A nanobody against a Streptomyces DUF6919 protein

The surface covered by this nanobody was a largely hydrophobic patch on a DUF6919 domain-containing protein from an unclassified Streptomyces. It comprised one face of a helix, the strands beside it and nearby loops, with a few charged side chains among the nonpolar ones.

Target sequence: MRTPWMSRRDRRLWQSASTVPDLGELMARWLEGDLKSWPGYAPGYGPDDETRHLVPTLAALNRAGVLTHGSQPGHMGAGFDGAWWSQRAAVSGFVADPSLFRELLFAAADNALLTLVTGGQEAYWPEPIPVTTRNSETVTDFGMHLGRRDLRCMWPTINDEAFTAIEAAWQVTMVAPGFGALGERMWPVLATAVEEAVDVAA

Starting binder: QVQLVESGGGLVRPGGSLRLSCAASGSIFNFLLMGWYRQAPGKQRELVARIIINGSTEYADSVKGRFTISRDNAKNAVYLQMNSLKPEDTAVYYCNAFANAATGDYYWGQGTQVTVSS

Predicted complex (target, then binder):
């Protein structure tokens, strides 16, 4: 798959990444507006306005080695279409580092986050977590396992070493248990967890 | 209906050993985390040891070097080998598990008594 929305400079930069943390650094720069494009994102779909307040936290997660590919804040309200929309705070990403994986799971358990992990040698993959409803009907799930074909669509044109690293990584989804703005408490929990992982590794 | 069932508690002399077991029944999902907590009379429940799905562990300082946690993912079971037991280890020991599921559920066992006494 080609990436016509990327400049040669950006394409070359993403192709220089070889590990999940390398990709995370570039993702953090994209979230912060320093890097103009990401391989899995077509132009005109910059970070959503609703996630702007999350950028410092998401960038910190990515720099610590949680390569995020989807996130949303906790929110409720009338939507564009006049229906009632509800969202859980949610994030999905790739984690390669065992110490980071450990600290994320401890934090999730200690804080009662809804948590899904795939990408191991497990025969059973759990059902995705409903994170967005419209008039009480689920319209978005997080936590569906991304197989090789899905990963190729999300990460076109990265080098083979980086792709192998993503394919081998744990796919982790963490979701606030309640819908709405109270779920925004999840973000400081995750920020602290990644700081703990860095401290243990140091 | 997930149930955690502990076994292996009892009365032992100081310096002795016990092996606690906890098995889950009724679960179709893997547990991301399993562990042991304990509560002595008049005290708050405290972490003893916990182990995540990839085998990484955490121990309370008071049990490091004496207790070993392990798990069997195929059986959804967790074990606590307790060596060099001291009277201070006397408590009810509770098994705990955190689900890999959309429910976000924690599960607790009913507890098993460990008494270390002369």

All structures and effects on binding were computed, not measured. Numbering is sequential along each chain and follows no antibody scheme.

In the starting model, the binder's CDR2 loop lay against the target helix from Phe101 to Asp110. CDR1 spanned the helix, the adjacent strand and the loop bearing target Tyr124, while CDR3 reached from target Ala109 to Ile129. Each variant was compared with the template, meaning the best design up to that point.

The I52K variant was predicted to bind the target far worse. Ile52, in CDR2, had nestled among target Phe101, Arg102, Leu105 and Phe106, whereas with lysine the binder could not be placed reliably. Burying a positive charge among nonpolar groups, next to an arginine, was probably costly, as was losing the isoleucine's shape.

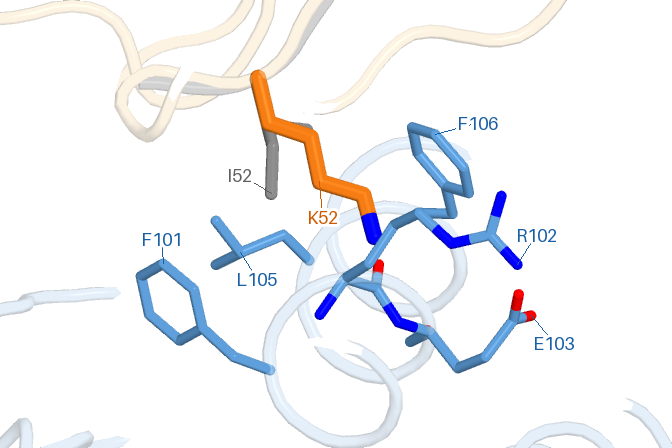
I52K overlaid on the earlier pose, with the old side chain gray, the new one orange, and target Phe101, Arg102, Glu103, Leu105 and Phe106 blue. In every panel, a dashed line is a polar contact in that particular model; only those that persist from model to model count as bonds in the text.

I52L on the binder sent predicted binding sharply down from the template. Leucine matches isoleucine in size and hydrophobicity, yet the fit against the helix gave way to an uncertain pose. This suggested that the site also read shape, since isoleucine branches one carbon nearer the backbone.

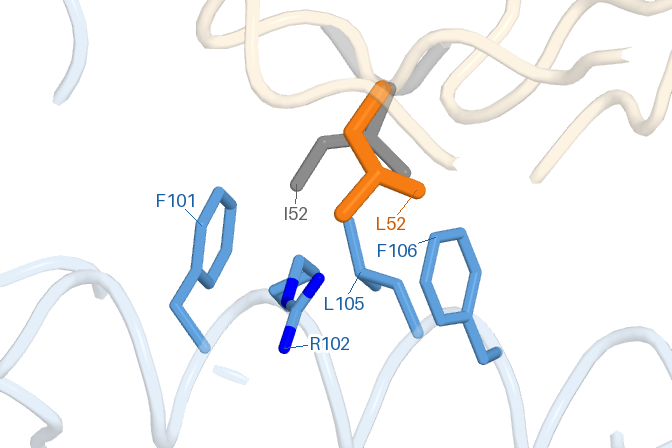
I52L overlaid on the earlier pose, with target Phe101, Arg102, Leu105 and Phe106.

Relative to the template, R50K made the nanobody a much poorer predicted binder. Arg50, in CDR2, had rested against target Phe106 and formed a salt bridge with Asp110. Lysine kept the charge but yielded no dependable complex, perhaps because it lacks arginine's reach and flat guanidinium group, which suit both a ring and a carboxylate.

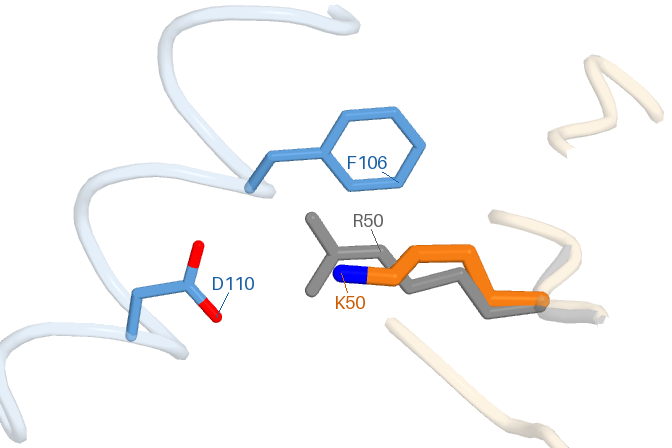
R50K overlaid on the earlier pose, with target Phe106 and Asp110.

The A102Y variant was expected to bind far more weakly. The methyl group of Ala102, in CDR3, had sat against target Ile129, and with tyrosine the binding mode became uncertain. The large ring may have had too little room.

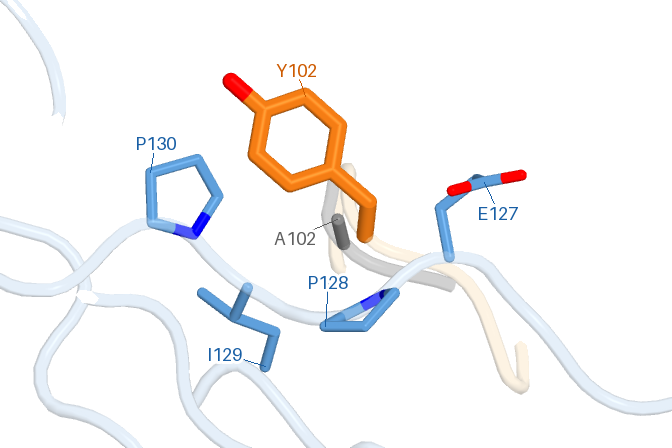
A102Y beside target Glu127, Pro128, Ile129 and Pro130.

With R50Y on the binder, computed binding fell steeply. Tyrosine could in principle have met target Phe106, but it could not replace the salt bridge to Asp110, and no trustworthy pose emerged. Apparently neither a ring nor a charge alone could stand in for arginine.

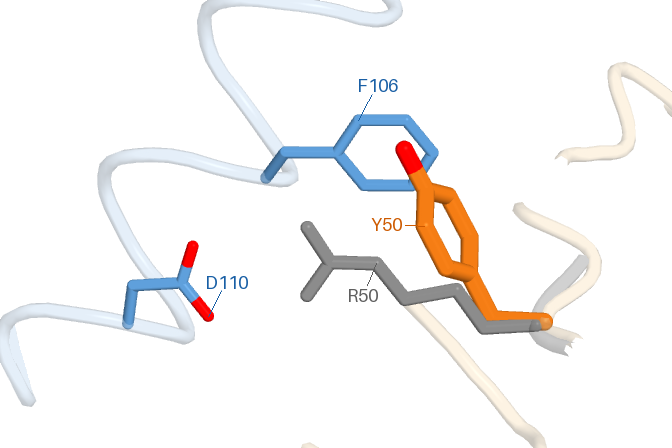
R50Y overlaid on the earlier pose, with target Phe106 and Asp110.

Against the template, still the starting design, F29R gave a far poorer binder in the prediction. Phe29, in CDR1, had leaned on target Tyr124, while the arginine variant had no convincing placement. Exchanging a nonpolar ring for a charge may have disturbed that contact or CDR1 itself.

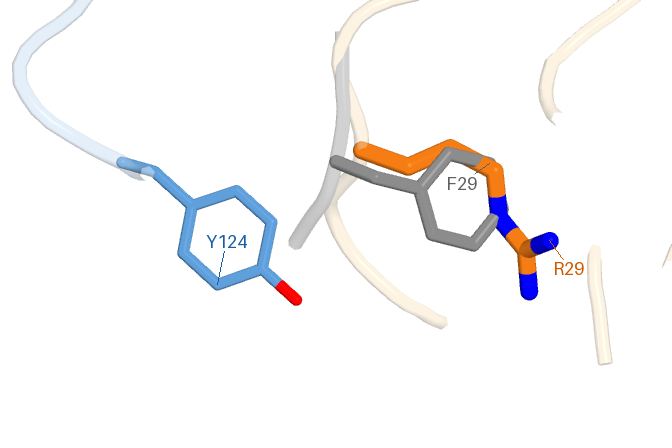
F29R overlaid on the earlier pose, with target Tyr124.

The G104E variant was predicted to bind better and became the template. Gly104, in CDR3, had only grazed target Leu114, and the glutamate made no lasting contact with the target, so contacts did not explain the gain. Replacing a flexible glycine may have steadied the loop.

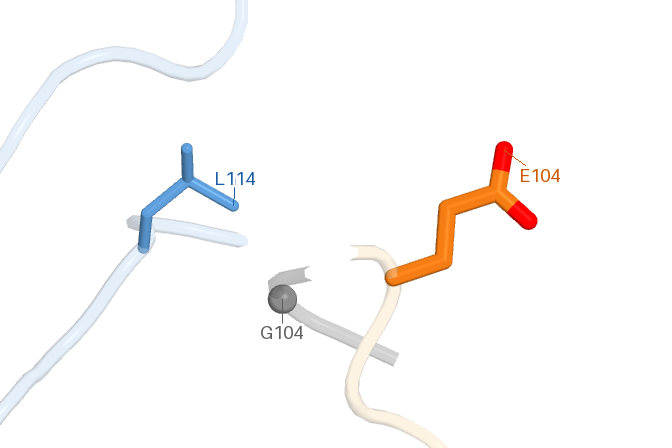
G104E near target Leu114.

F29S on the binder brought modelled binding down. In the new template Phe29 no longer touched the target consistently, and neither did serine. With no steady contact lost, one possible explanation was that CDR1 needed nonpolar bulk here to hold its shape.

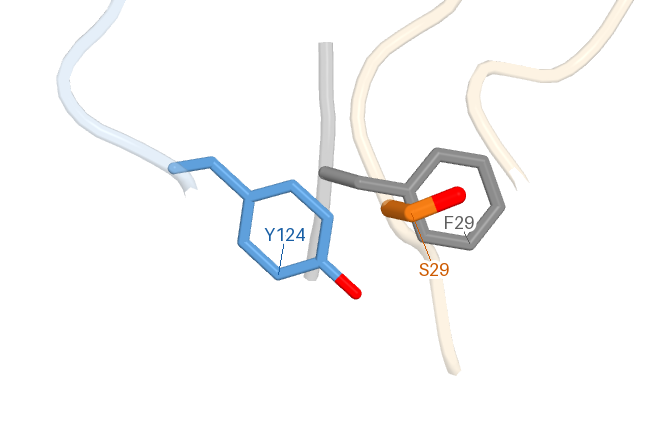
F29S near target Tyr124.

Relative to the template, A102P gave a roughly equivalent predicted binder and was not kept. Proline lay against target Ile129 as alanine had, and binder Asn30 gained a contact with target Tyr124. Set beside the tyrosine result, this suggested that position 102 accepted compact side chains.

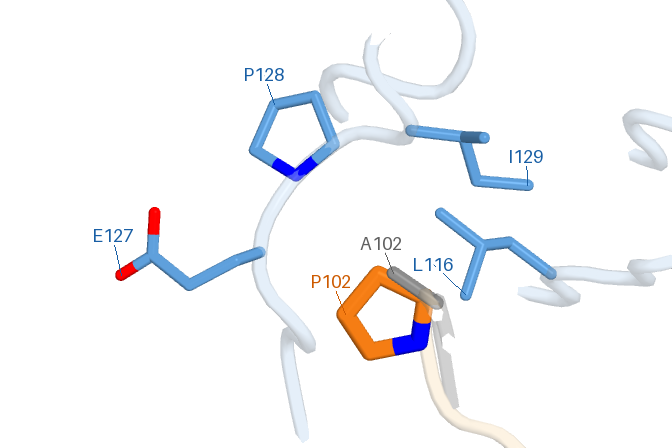
A102P with target Leu116, Glu127, Pro128 and Ile129.

The F98Y variant was computed to bind about equally, leaving the template unchanged. This CDR3 ring kept its contacts with target Ala108, Ala109 and Thr115, and tyrosine added hydrogen bonds to Thr115 and the backbone of Leu113. A hydroxyl must shed water to enter an interface, so the new bonds may only have repaid that cost.

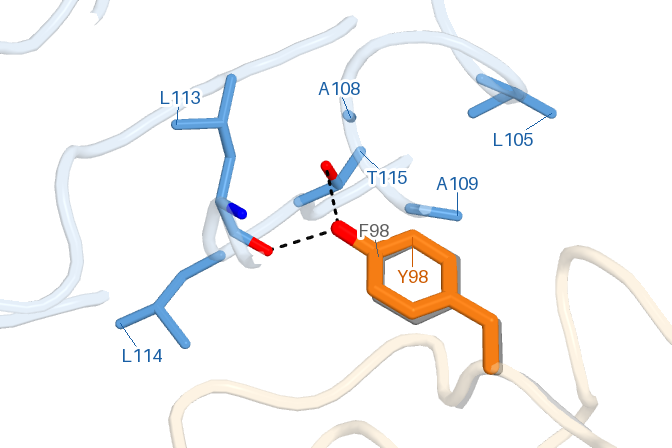
F98Y among target Ala108, Ala109, Leu113 and Thr115.

F29L on the binder left predicted binding flat and was not carried forward. Leucine brushed target Tyr124, where the template's phenylalanine had no stable contact. Because leucine was tolerated while serine and arginine were not, hydrophobic bulk seemed to matter more than aromaticity.

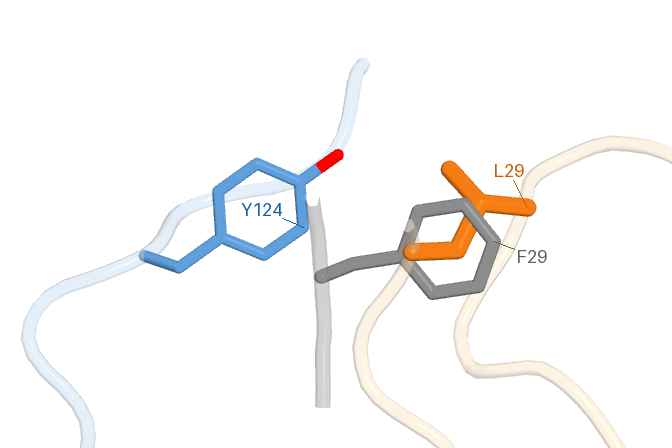
F29L near target Tyr124.

Compared with the template, A101S made the nanobody a better predicted binder, and A101S/G104E became the template. Ala101, in CDR3, had made glancing contact with target Thr115, and serine lightly touched both Thr115 and Leu116. So small a difference hardly explained the gain, although a small polar residue might suit the edge of a strand.

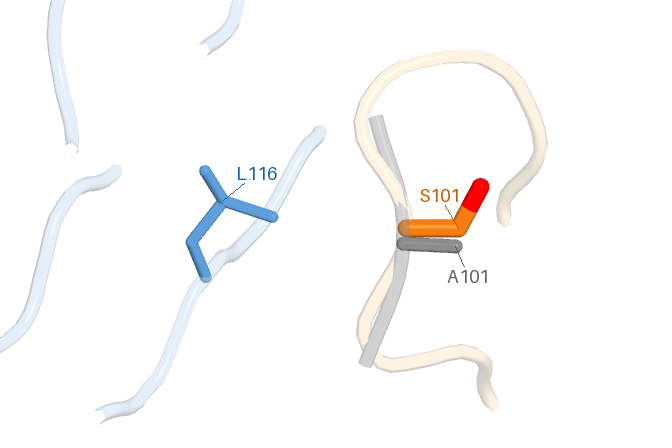
A101S beside target Leu116.

The Y106H variant was expected to bind better, and the substitution joined the template. Tyr106, in the binder's CDR3, had contacted target Ala109 and Ala112 and hydrogen-bonded to the Ala109 backbone. Histidine kept both interactions with Ala109 but gave up Ala112. Meanwhile binder Asp105 came against target Ala112, and binder Leu33 reached target Leu105. The smaller ring may have let the loops settle closer around the helix.

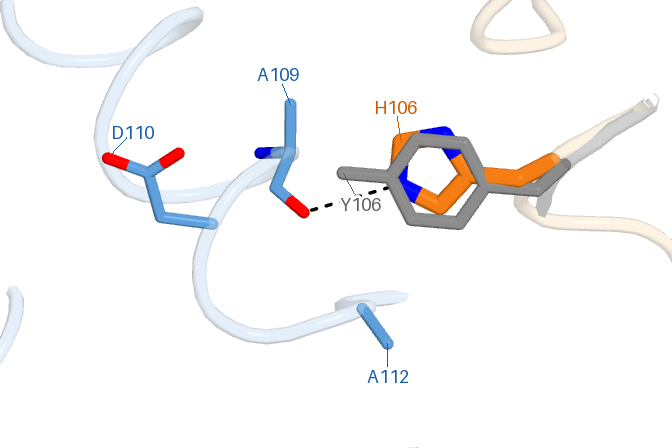
Y106H with target Ala109, Asp110 and Ala112.

F98Y on this template sent predicted binding far down. Tyrosine again kept the ring's contacts and hydrogen-bonded to target Thr115 and the Leu113 backbone, but binder Leu33 lost its contact with target Leu105. After A101S/Y106H, the interface perhaps could not fit the hydroxyl without shifting. A substitution that had been neutral in one background was costly in another.

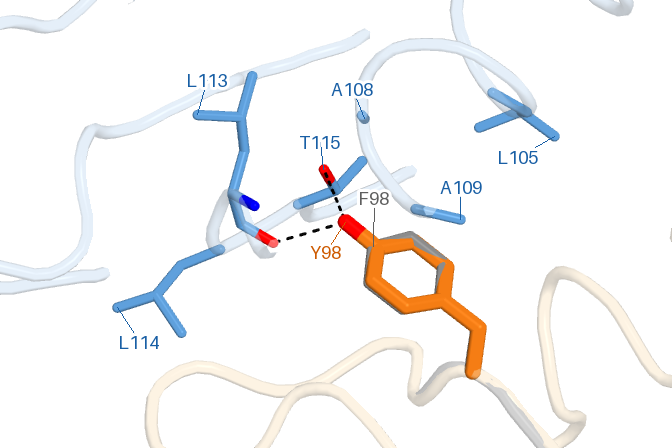
F98Y among target Leu105, Ala108, Ala109, Leu113 and Thr115.

Relative to the template, L33W produced a poorer modelled binder. Leu33, in CDR1, had lain against target Leu105, Phe106 and Ala109, whereas tryptophan met Asp150 and Cys153 with the nanobody in a different pose. The indole was probably too large for the original site.

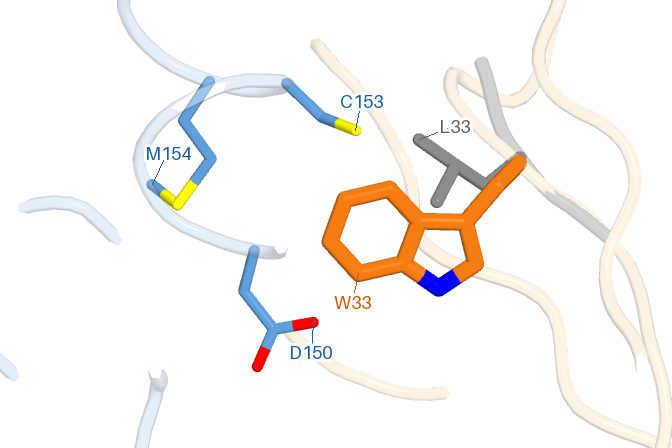
L33W with the old binder overlaid on the new pose, beside target Asp150, Cys153 and Met154.

The best design overall was A101S/G104E/Y106H, predicted to bind far better than the start. In its confidently modelled interface, binder Ser101 shared a backbone-to-backbone hydrogen bond with target Thr115, and binder Phe29 again rested against target Tyr124.

Final binder: QVQLVESGGGLVRPGGSLRLSCAASGSIFNFLLMGWYRQAPGKQRELVARIIINGSTEYADSVKGRFTISRDNAKNAVYLQMNSLKPEDTAVYYCNAFANSATEDHYWGQGTQVTVSS

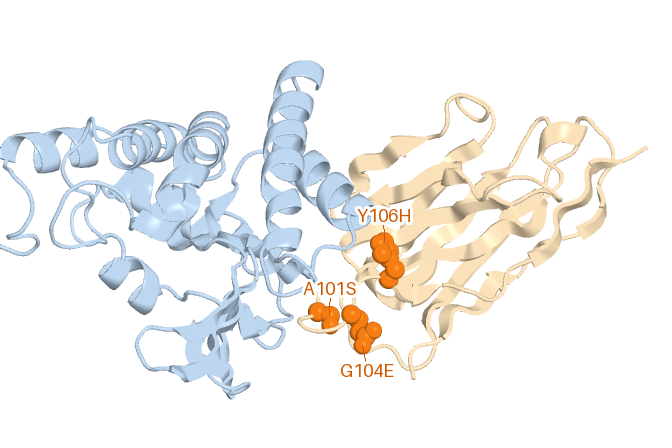
The final complex, with the target pale blue, the binder pale orange and the A101S/G104E/Y106H side chains as orange spheres.

For this target, the predictions favored a closely fitted nonpolar surface over the helix, built from binder Ile52, Leu33 and Phe98, with Arg50 engaging target Phe106 and Asp110. Binder Leu32 added nonpolar contact, and Asn30 and Asn100 hydrogen-bonded to target Glu122 and the Val117 backbone respectively, though these three positions were never varied. Around this core, the predictions favored a sizeable hydrophobic residue at binder position 29, a compact one at 102, serine at 101, glutamate over glycine at 104 and histidine over tyrosine at 106. They disfavored even conservative replacements at 50 and 52, large rings at 33 and 102, polar or charged residues at 29, and a hydroxyl on the ring at 98 once the rest of CDR3 had been adjusted.